The chemical problem at this site is how to cover two kinds of surface with one small protein: an exposed strand edge, whose backbone offers hydrogen bonds, and neighbouring hydrophobic patches bordered by charges. The target was a potassium channel family protein from Desulforamulus profundi, possibly just one domain of it.

Target sequence: MEKAGIKYAQSVISALPDDADNILITMAAKDLNKNIRVVTRVNRKENEARLKRAGADWVITVGFTGGAHLAMAAVKPATIDFVKKILDWNNYDVKLEEFQVEEQCTLANRKIRETGLRETYGIQIMAIVRNDVTMANPSPEEVFLPGDVVIAFGTAEGLGRLESCMGISCPMKPLKVNRPVVPGSAAEQGRVI

Starting minibinder, 86 residues: SRFYFLLLVIFAADVEDVTPTRRGDRVEINFQYLGHRIVIIFDLKNAPDRGKEDSEEDLENLKFAVLALFELMEEIAREEEEEESS

Backbone model:
């Protein structure tokens, strides 16, 4: 009960593969924190009601075609479309690529929010490496500077469209997917892997 | 590995104080987004250092975790905007 995790969290995402385990986590989370928002996975539709009775606030059906994401599509269609493009394991490969900002790059000296990367290409800027310092999750107000190495996440189609728009001045390279990203000491503290 | 990919997504999102904690075969990833503390709980059955391909079940669980995270982050951002407007 002294853990700062669920007791003080506003939300928990229970991403276990077994419905019974997600039910148990939902019940335990609500017991520890009455006000916690519980988002959970469900594999079998008949367990959706059990999860709701256990206190789950969002129950998401495996395969991204369940009722929960349909309700979200009615409210936030652009967000759902972006997520579907990234997570469509059958039709789109998600990729993590890097590129260096050159002086003639169309992104150079623009704020991230002014580029429209997320809305137009479905691209999330994961990090900017500047002077050997990694800025993880850079602010939308952050400006791309010549010399920056940008780490971008998106679909092959979206990244390819962005690369075409930048022309030859900002060629993209695949980031090695098996290399750990070490955001300070936090990832090292979790290196049970 | 799917675990490193999930960490990359969490870390690269607009989040702070990322702290993974192990609970037996499960990992809790604790972080903060727009002042909201979020915990993700998932299985660590296929540790990245094993070099084996993940099962189809592990892939589906990863897809769920990323989807759920983005949906939750959008809802939190909406809630913050509404609080500022009221």
């Amino acid at each position: 009960m002294e853990k700062a995790g669920i007791k003080y969290a506003q939300s928990v995402i229970s991403a276990l593969p077994d419905d019974a385990d997600n039910i148990l986590i939902t019940m335990a989370a609500k017991d520890l924190n009455k006000n916690i928002r519980v988002v959970t996975r469900v594999n079998r539709k008949e367990n959706e009601a059990r999860l709701k009775r256990a206190g789950a606030d969002w129950v998401i059906t495996v395969g991204f075609t369940g009722g929960a994401h349909l309700a979200m599509a009615a409210v936030k269609p652009a967000t759902i479309d972006f997520v579907k493009k990234i997570l469509d394991w059958n039709n789109y490969d998600v990729k993590l690529e890097e590129f260096q900002v050159e002086e003639q790059c169309t992104l150079a000296n623009r704020k991230i929010r002014e580029t429209g990367l997320r809305e137009t290409y479905g691209i999330q800027i994961m990090a900017i490496v500047r002077n050997d310092v990694t800025m993880a999750n850079p602010s939308p107000e952050e400006v791309f500077l010549p010399g920056d190495v940008v780490i971008a996440f998106g679909t092959a189609e979206g990244l390819g469209r962005l690369e075409s728009c930048m022309g030859i001045s900002c060629p993209m390279k695949p980031l090695k997917v098996n290399r750990p990203v070490v955001p300070g000491s936090a990832a090292e503290q979790g290196r049970v892997i | 590995s799917r675990f490193y990919f999930l960490l990359l997504v969490i870390f690269a999102a607009d989040v702070e104080d990322v702290t993974p904690t192990r609970r037996g075969d499960r990992v809790e990833i604790n972080f903060q987004y727009l002042g909201h503390r979020i915990v993700i709980i998932f299985d660590l059955k296929n540790a990245p250092d094993r070099g084996k391909e993940d099962s189809e079940e592990d892939l589906e669980n990863l897809k769920f975790a990323v989807l759920a995270l983005f949906e939750l982050m959008e809802e939190i951002a909406r809630e913050e905007e509404e609080e500022e407007s009221s």

In the starting model, the binder's third strand paired with the target's edge from Gln10 to Ala15, and its two helices lay against nearby side chains. All structures were computed, and so was every verdict on whether binding rose, fell or held.

Upon changing Glu57 to Ile and Leu59 to Ile, the complex was predicted to form about as readily. In the binder's second helix, Glu57 had only grazed target Pro17, and neither Leu59 nor the new isoleucines had a lasting partner. The starting sequence remained the working design.

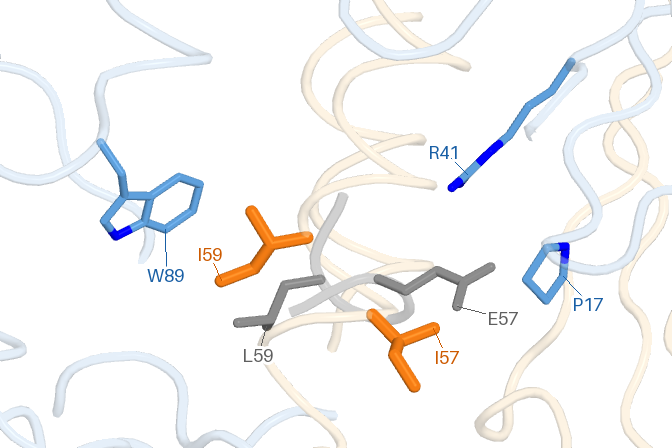
Glu57 to Ile and Leu59 to Ile near target Pro17, Arg41 and Trp89, with old side chains gray, new ones orange and target residues blue. Throughout, dashed lines are the polar contacts of just the one model drawn; only those that persist from model to model count as bonds in the text.

If Lys45 to Met and Ala68 to Phe were introduced, binding was expected to weaken sharply. The loop methionine reached target Pro17. On the second helix, Ala68 had rested on target Ile13; the ring also reached Ala15, Arg41 and Ile60, while binder Phe64 lost the last two. Crowding probably outweighed the added contact.

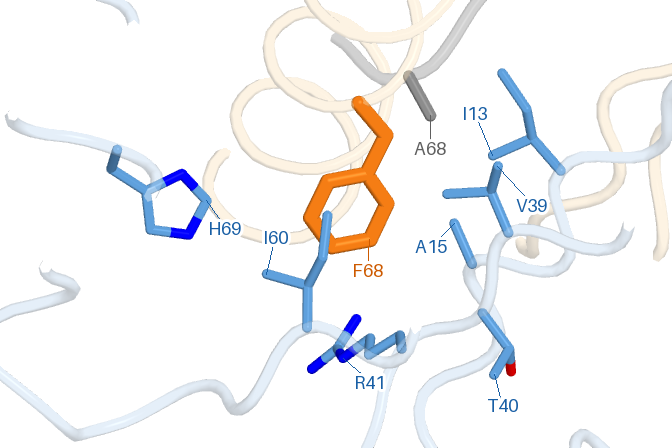
Ala68 to Phe among target Ile13, Ala15, Arg41 and Ile60.

The predicted consequence of Ala12 to Leu with Leu72 to Asp was much weaker binding. No reliable pose emerged. Ala12, in the first helix, had skimmed target Met126 and Asn137, whereas Leu72, in the second, had covered Ser11, Ile13, Arg37 and Trp58. Burying a carboxylate there would be costly, although the larger residue at 12 may have contributed.

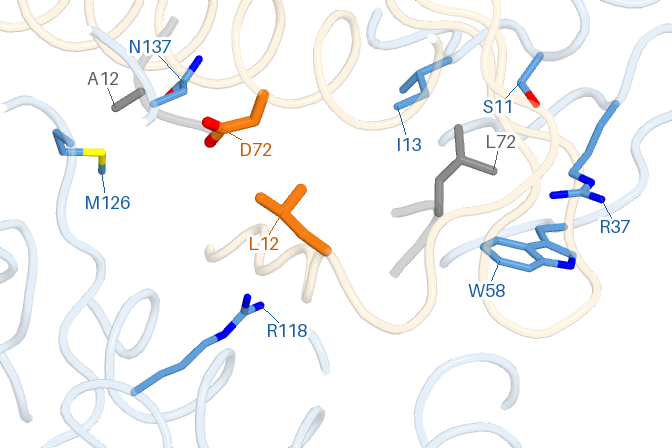
Leu72 to Asp and Ala12 to Leu, overlaid on the earlier pose, with target Ile13, Trp58 and Met126.

With Glu57 to Asn and Ala68 to Val, the modelled complex formed less readily. Asn57 made no stable contact. Val68 added target Val39 and Ile60 to alanine's contact with Ile13, and the binder shifted. Both candidates enlarging position 68 had now lost ground, suggesting limited room, though neither isolated the substitution.

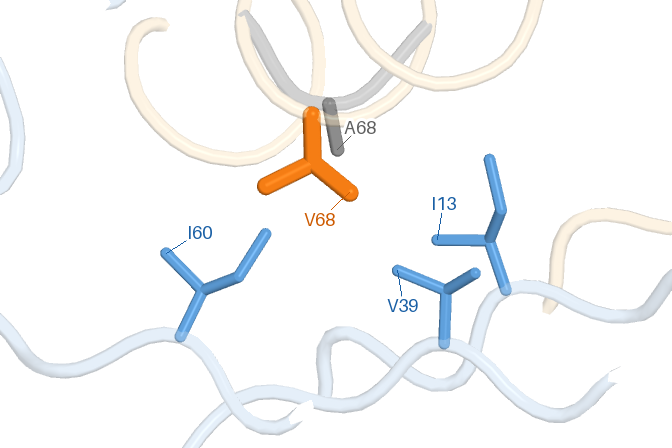
Ala68 to Val with target Ile13, Val39 and Ile60, the old binder overlaid on the new pose.

Introducing Phe5 to Lys and Glu79 to Lys left predicted binding about the same. First-helix position 5 exchanged target Phe153 for Leu96. At 79, a salt bridge to target Arg37 became a pairing of like charges. The bridge may have mattered little, or new contacts, including binder Arg23 with target Glu2, compensated.

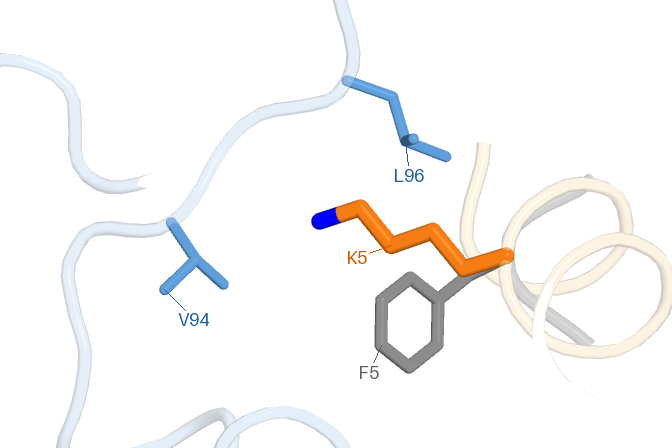
Phe5 to Lys near target Val94 and Leu96, the old binder overlaid on the new pose.

The computed consequence of Val39 to Ile with Phe70 to Tyr was strengthened binding. On the pairing strand, isoleucine kept valine's backbone bonds and its contacts with target Gly5 and Val12, while adding Ile6 and Ala9. On the second helix, Phe70 had leaned on target Val83; tyrosine met Met72, Lys76, Thr79 and Ile80. Either could have helped by filling more surface, and this candidate became the working design.

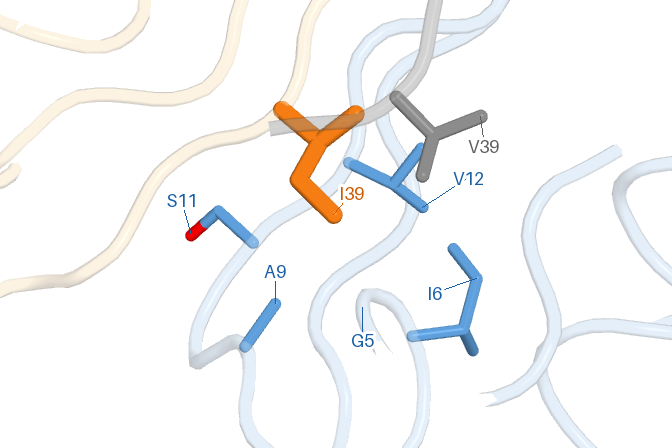
Val39 to Ile beside target Gly5, Ile6, Ala9 and Val12.

Upon substituting Asp54 to Glu and Leu72 to Gln, the complex was predicted to form far less readily. The model could not place the binder convincingly. Asp54 had been a loop residue without a partner, but Leu72 had lain against target Ile13, Arg37 and Val39. Since neutral glutamine fared poorly like aspartate, lost hydrophobic packing seemed the likeliest shared cause.

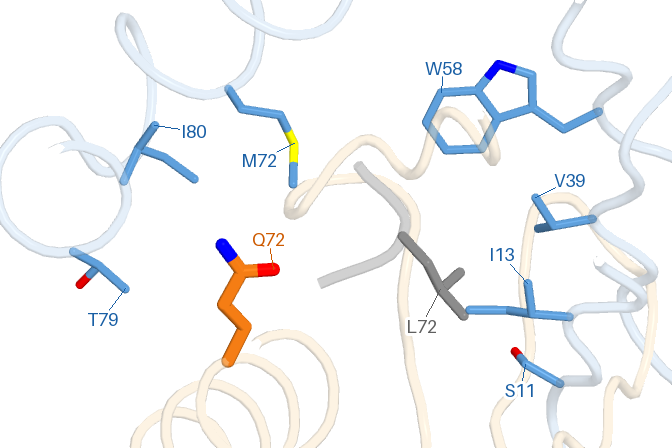
Leu72 to Gln, overlaid on the earlier pose, near target Ile13, Val39 and Trp58.

If Phe5 to Ile and Asp54 to Met went in, binding was expected to hold. Phe5 had by now settled against target Ile86, Leu87 and Leu96, of which the smaller isoleucine kept only Leu96. Met54 stayed clear of the target. The working design was unchanged.

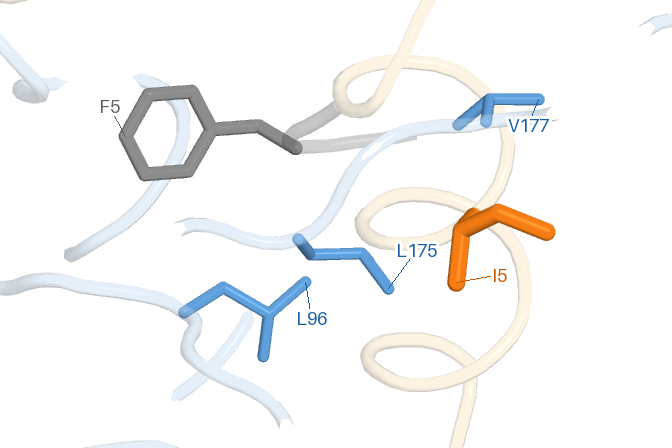
Phe5 to Ile near target Leu96, Leu175 and Val177, the old binder overlaid on the new pose.

Asp43 to Glu with Glu71 to Ala resulted in stronger predicted binding. Position 43, on the pairing strand, still touched target Pro17, and position 71, on the second helix, still touched Trp58. Alanine may have spared the cost of desolvating a charge beside that ring, but the contacts did not settle the matter. The pose also shifted, bringing binder Glu28 and Ile41 onto target Met1. Both substitutions were carried into the working design.

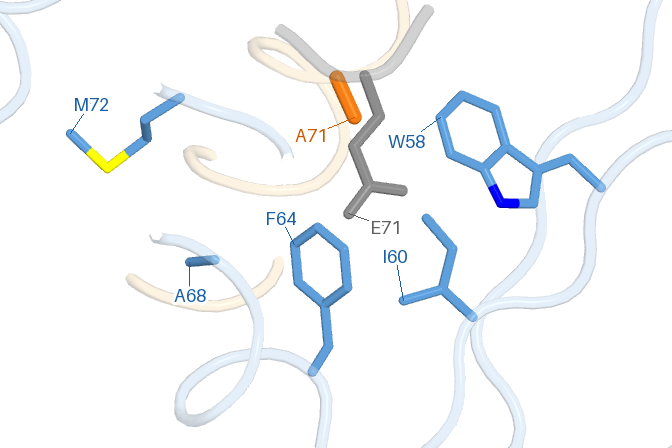
Glu71 to Ala near target Trp58, Ile60 and Met72.

Upon changing Phe11 to Ile and Glu75 to Gln, the modelled complex formed as readily as before. The first helix lost Phe11's contact with target Ala136, and Gln75 brushed target Arg37 just as glutamate had. Both positions appeared peripheral.

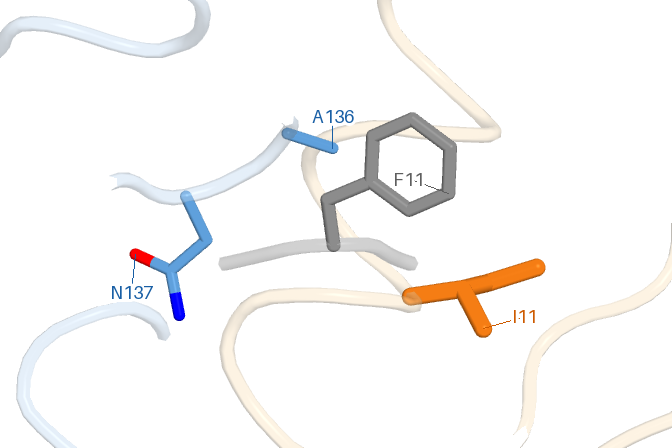
Phe11 to Ile near target Ala136 and Asn137.

When Val9 to Ala and Glu74 to Asn were introduced, predicted binding hardly moved. Val9 had lightly touched target Val83 and Ile86, and second-helix Glu74 had rested on target Ala71, Ala74 and Val75. Neither shorter side chain kept those contacts, which presumably contributed little.

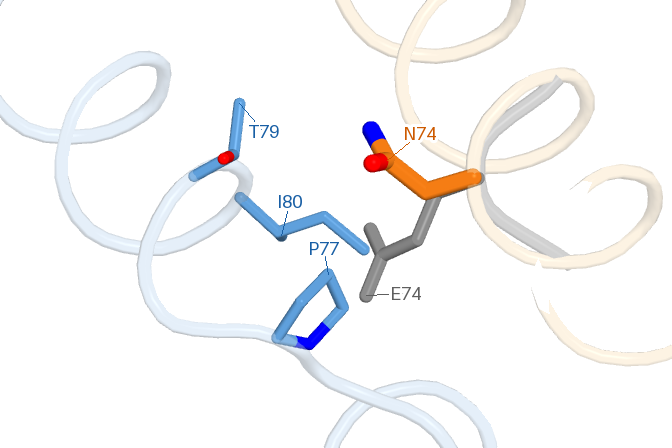
Glu74 to Asn near target Pro77, Thr79 and Ile80, the old binder overlaid on the new pose.

The computed consequence of His36 to Gln with Phe64 to Glu was preserved binding. On the pairing strand, Gln36 engaged target Gln10 more fully than histidine had. Binder position 64 kept target Arg41 and traded Ile60 for Val62. The nearby positive charge may have made an acid tolerable, although no salt bridge appeared.

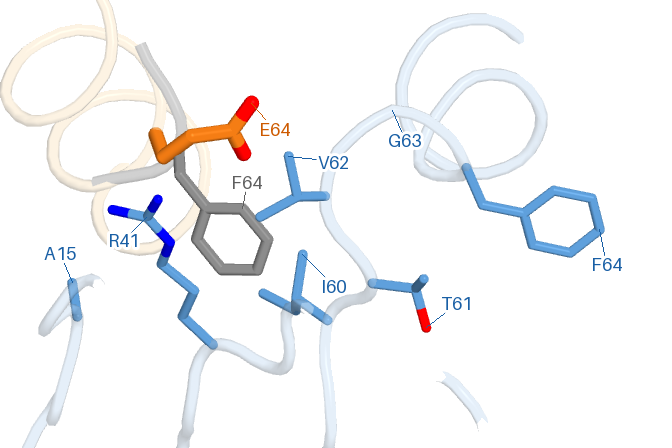
Phe64 to Glu near target Arg41, Ile60 and Val62.

With Phe5 to Trp and Thr21 to Asn, the complex was predicted to form about as readily. Phe5 had contacted target Ile86, Trp89 and Leu96, but the larger indole found no settled partner. First-strand position 21 had none before or after.

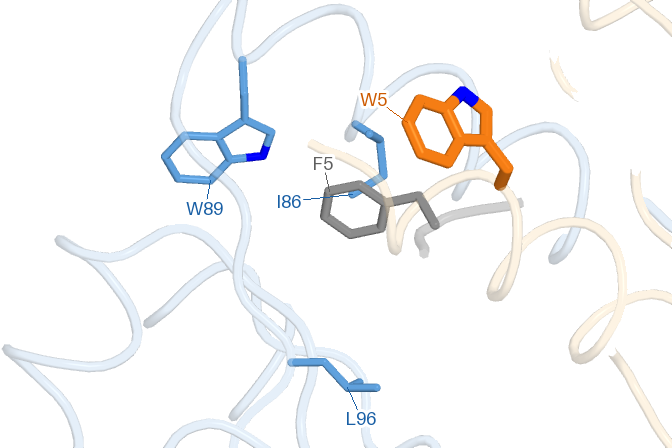
Phe5 to Trp near target Ile86, Trp89 and Leu96.

If Tyr4 to Gln and Lys63 to Glu were made, binding was expected to stay level. Glutamine gave up the first helix's packing against target Leu175, Val177 and Val181, and Glu63 lost lysine's faint contact with target Leu87. A new contact between binder Phe11 and target Met126 may have offset some of this.

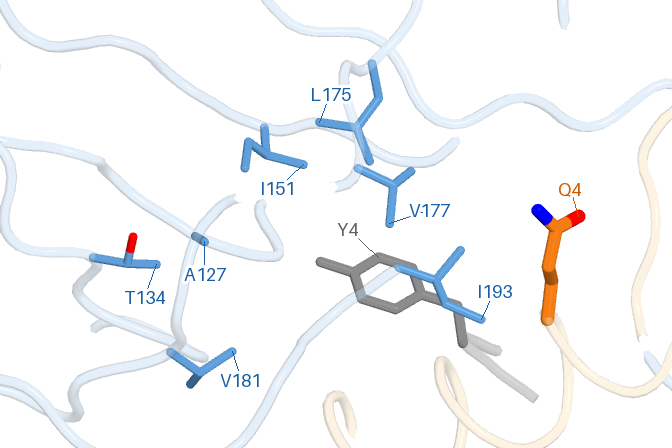
Tyr4 to Gln near target Leu175, Val177 and Val181.

Phe11 to Asp with Lys63 to Glu also preserved predicted binding. Aspartate, like isoleucine earlier, let go of target Ala136, while position 63 grazed Thr65 instead of Leu87. Neither an aromatic ring at 11 nor a positive charge at 63 seemed necessary.

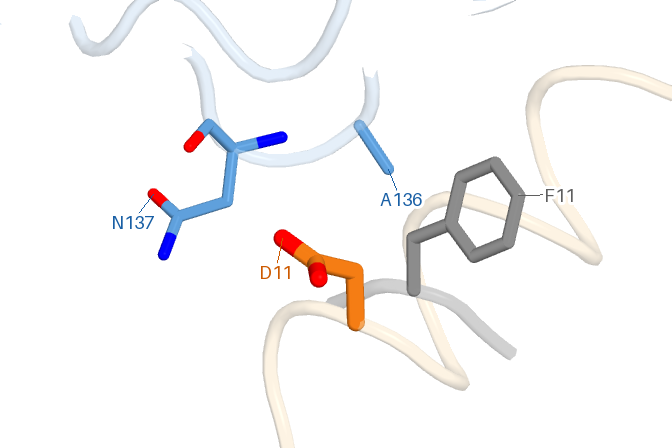
Phe11 to Asp near target Ala136 and Asn137.

Upon substituting Leu8 to Met and Glu74 to Asp, the modelled complex formed just as readily. Methionine, similarly hydrophobic, took over leucine's place on target Met126. The shorter acid retained target Val75 but no longer reached the neighbouring alanines.

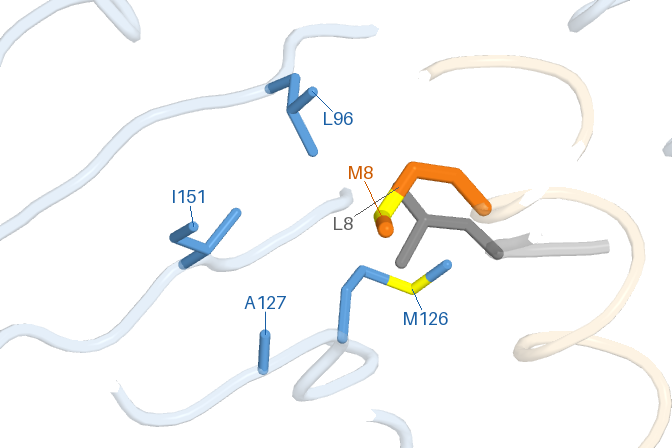
Leu8 to Met near target Leu96, Met126 and Ile151.

Introducing Phe5 to Ile and Glu28 to Thr left computed binding essentially unchanged. This time Ile5 had no persistent contact. On the second strand, Thr28 lost glutamate's packing and hydrogen bond with target Met1, and binder Ile41 left Met1 too. Those contacts were therefore unlikely to explain the earlier gain.

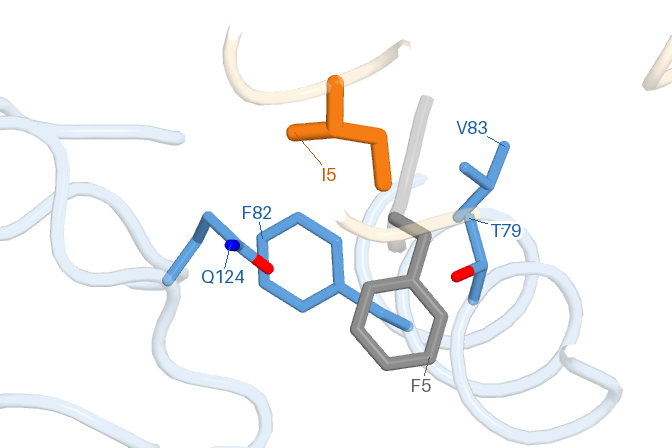
Phe5 to Ile near target Thr79, Phe82 and Val83, the old binder overlaid on the new pose.

The best design overall combined Val39 to Ile, Asp43 to Glu, Phe70 to Tyr and Glu71 to Ala. It was predicted to bind better than the start, with a confidently modelled interface.

Final sequence: SRFYFLLLVIFAADVEDVTPTRRGDRVEINFQYLGHRIIIIFELKNAPDRGKEDSEEDLENLKFAVLALYALMEEIAREEEEEESS

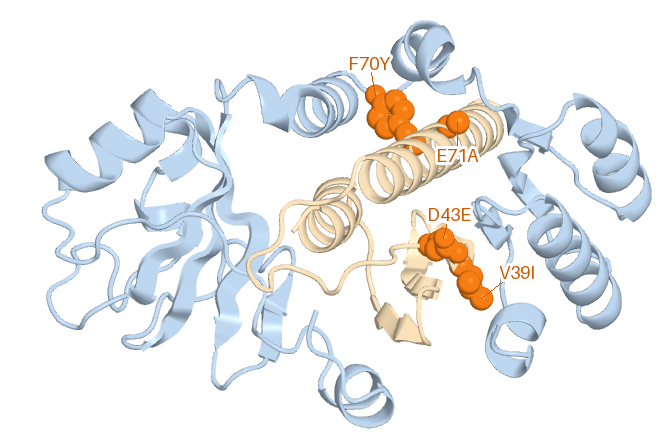
The final complex, target pale blue and binder pale orange, with the substituted side chains as orange spheres.

For this target, the predictions favored a strand paired along its Gln10 to Ala15 edge through binder positions 37, 39 and 41, with a helix packed over target Ile13. On that helix they favored hydrophobic leucine at 72 and small alanine at 68; polarity at the former and bulk at the latter appeared to be the things to avoid. They also favored isoleucine at 39 together with tyrosine at 70, each covering a mostly hydrophobic patch, and glutamate at 43 together with alanine at 71 beside target Trp58, though credit within each pair was unresolved. Binder positions 4, 5, 11, 28, 63, 64, 74 and 79 accepted quite different side chains, so a visible contact was a poor guide to how much a residue mattered.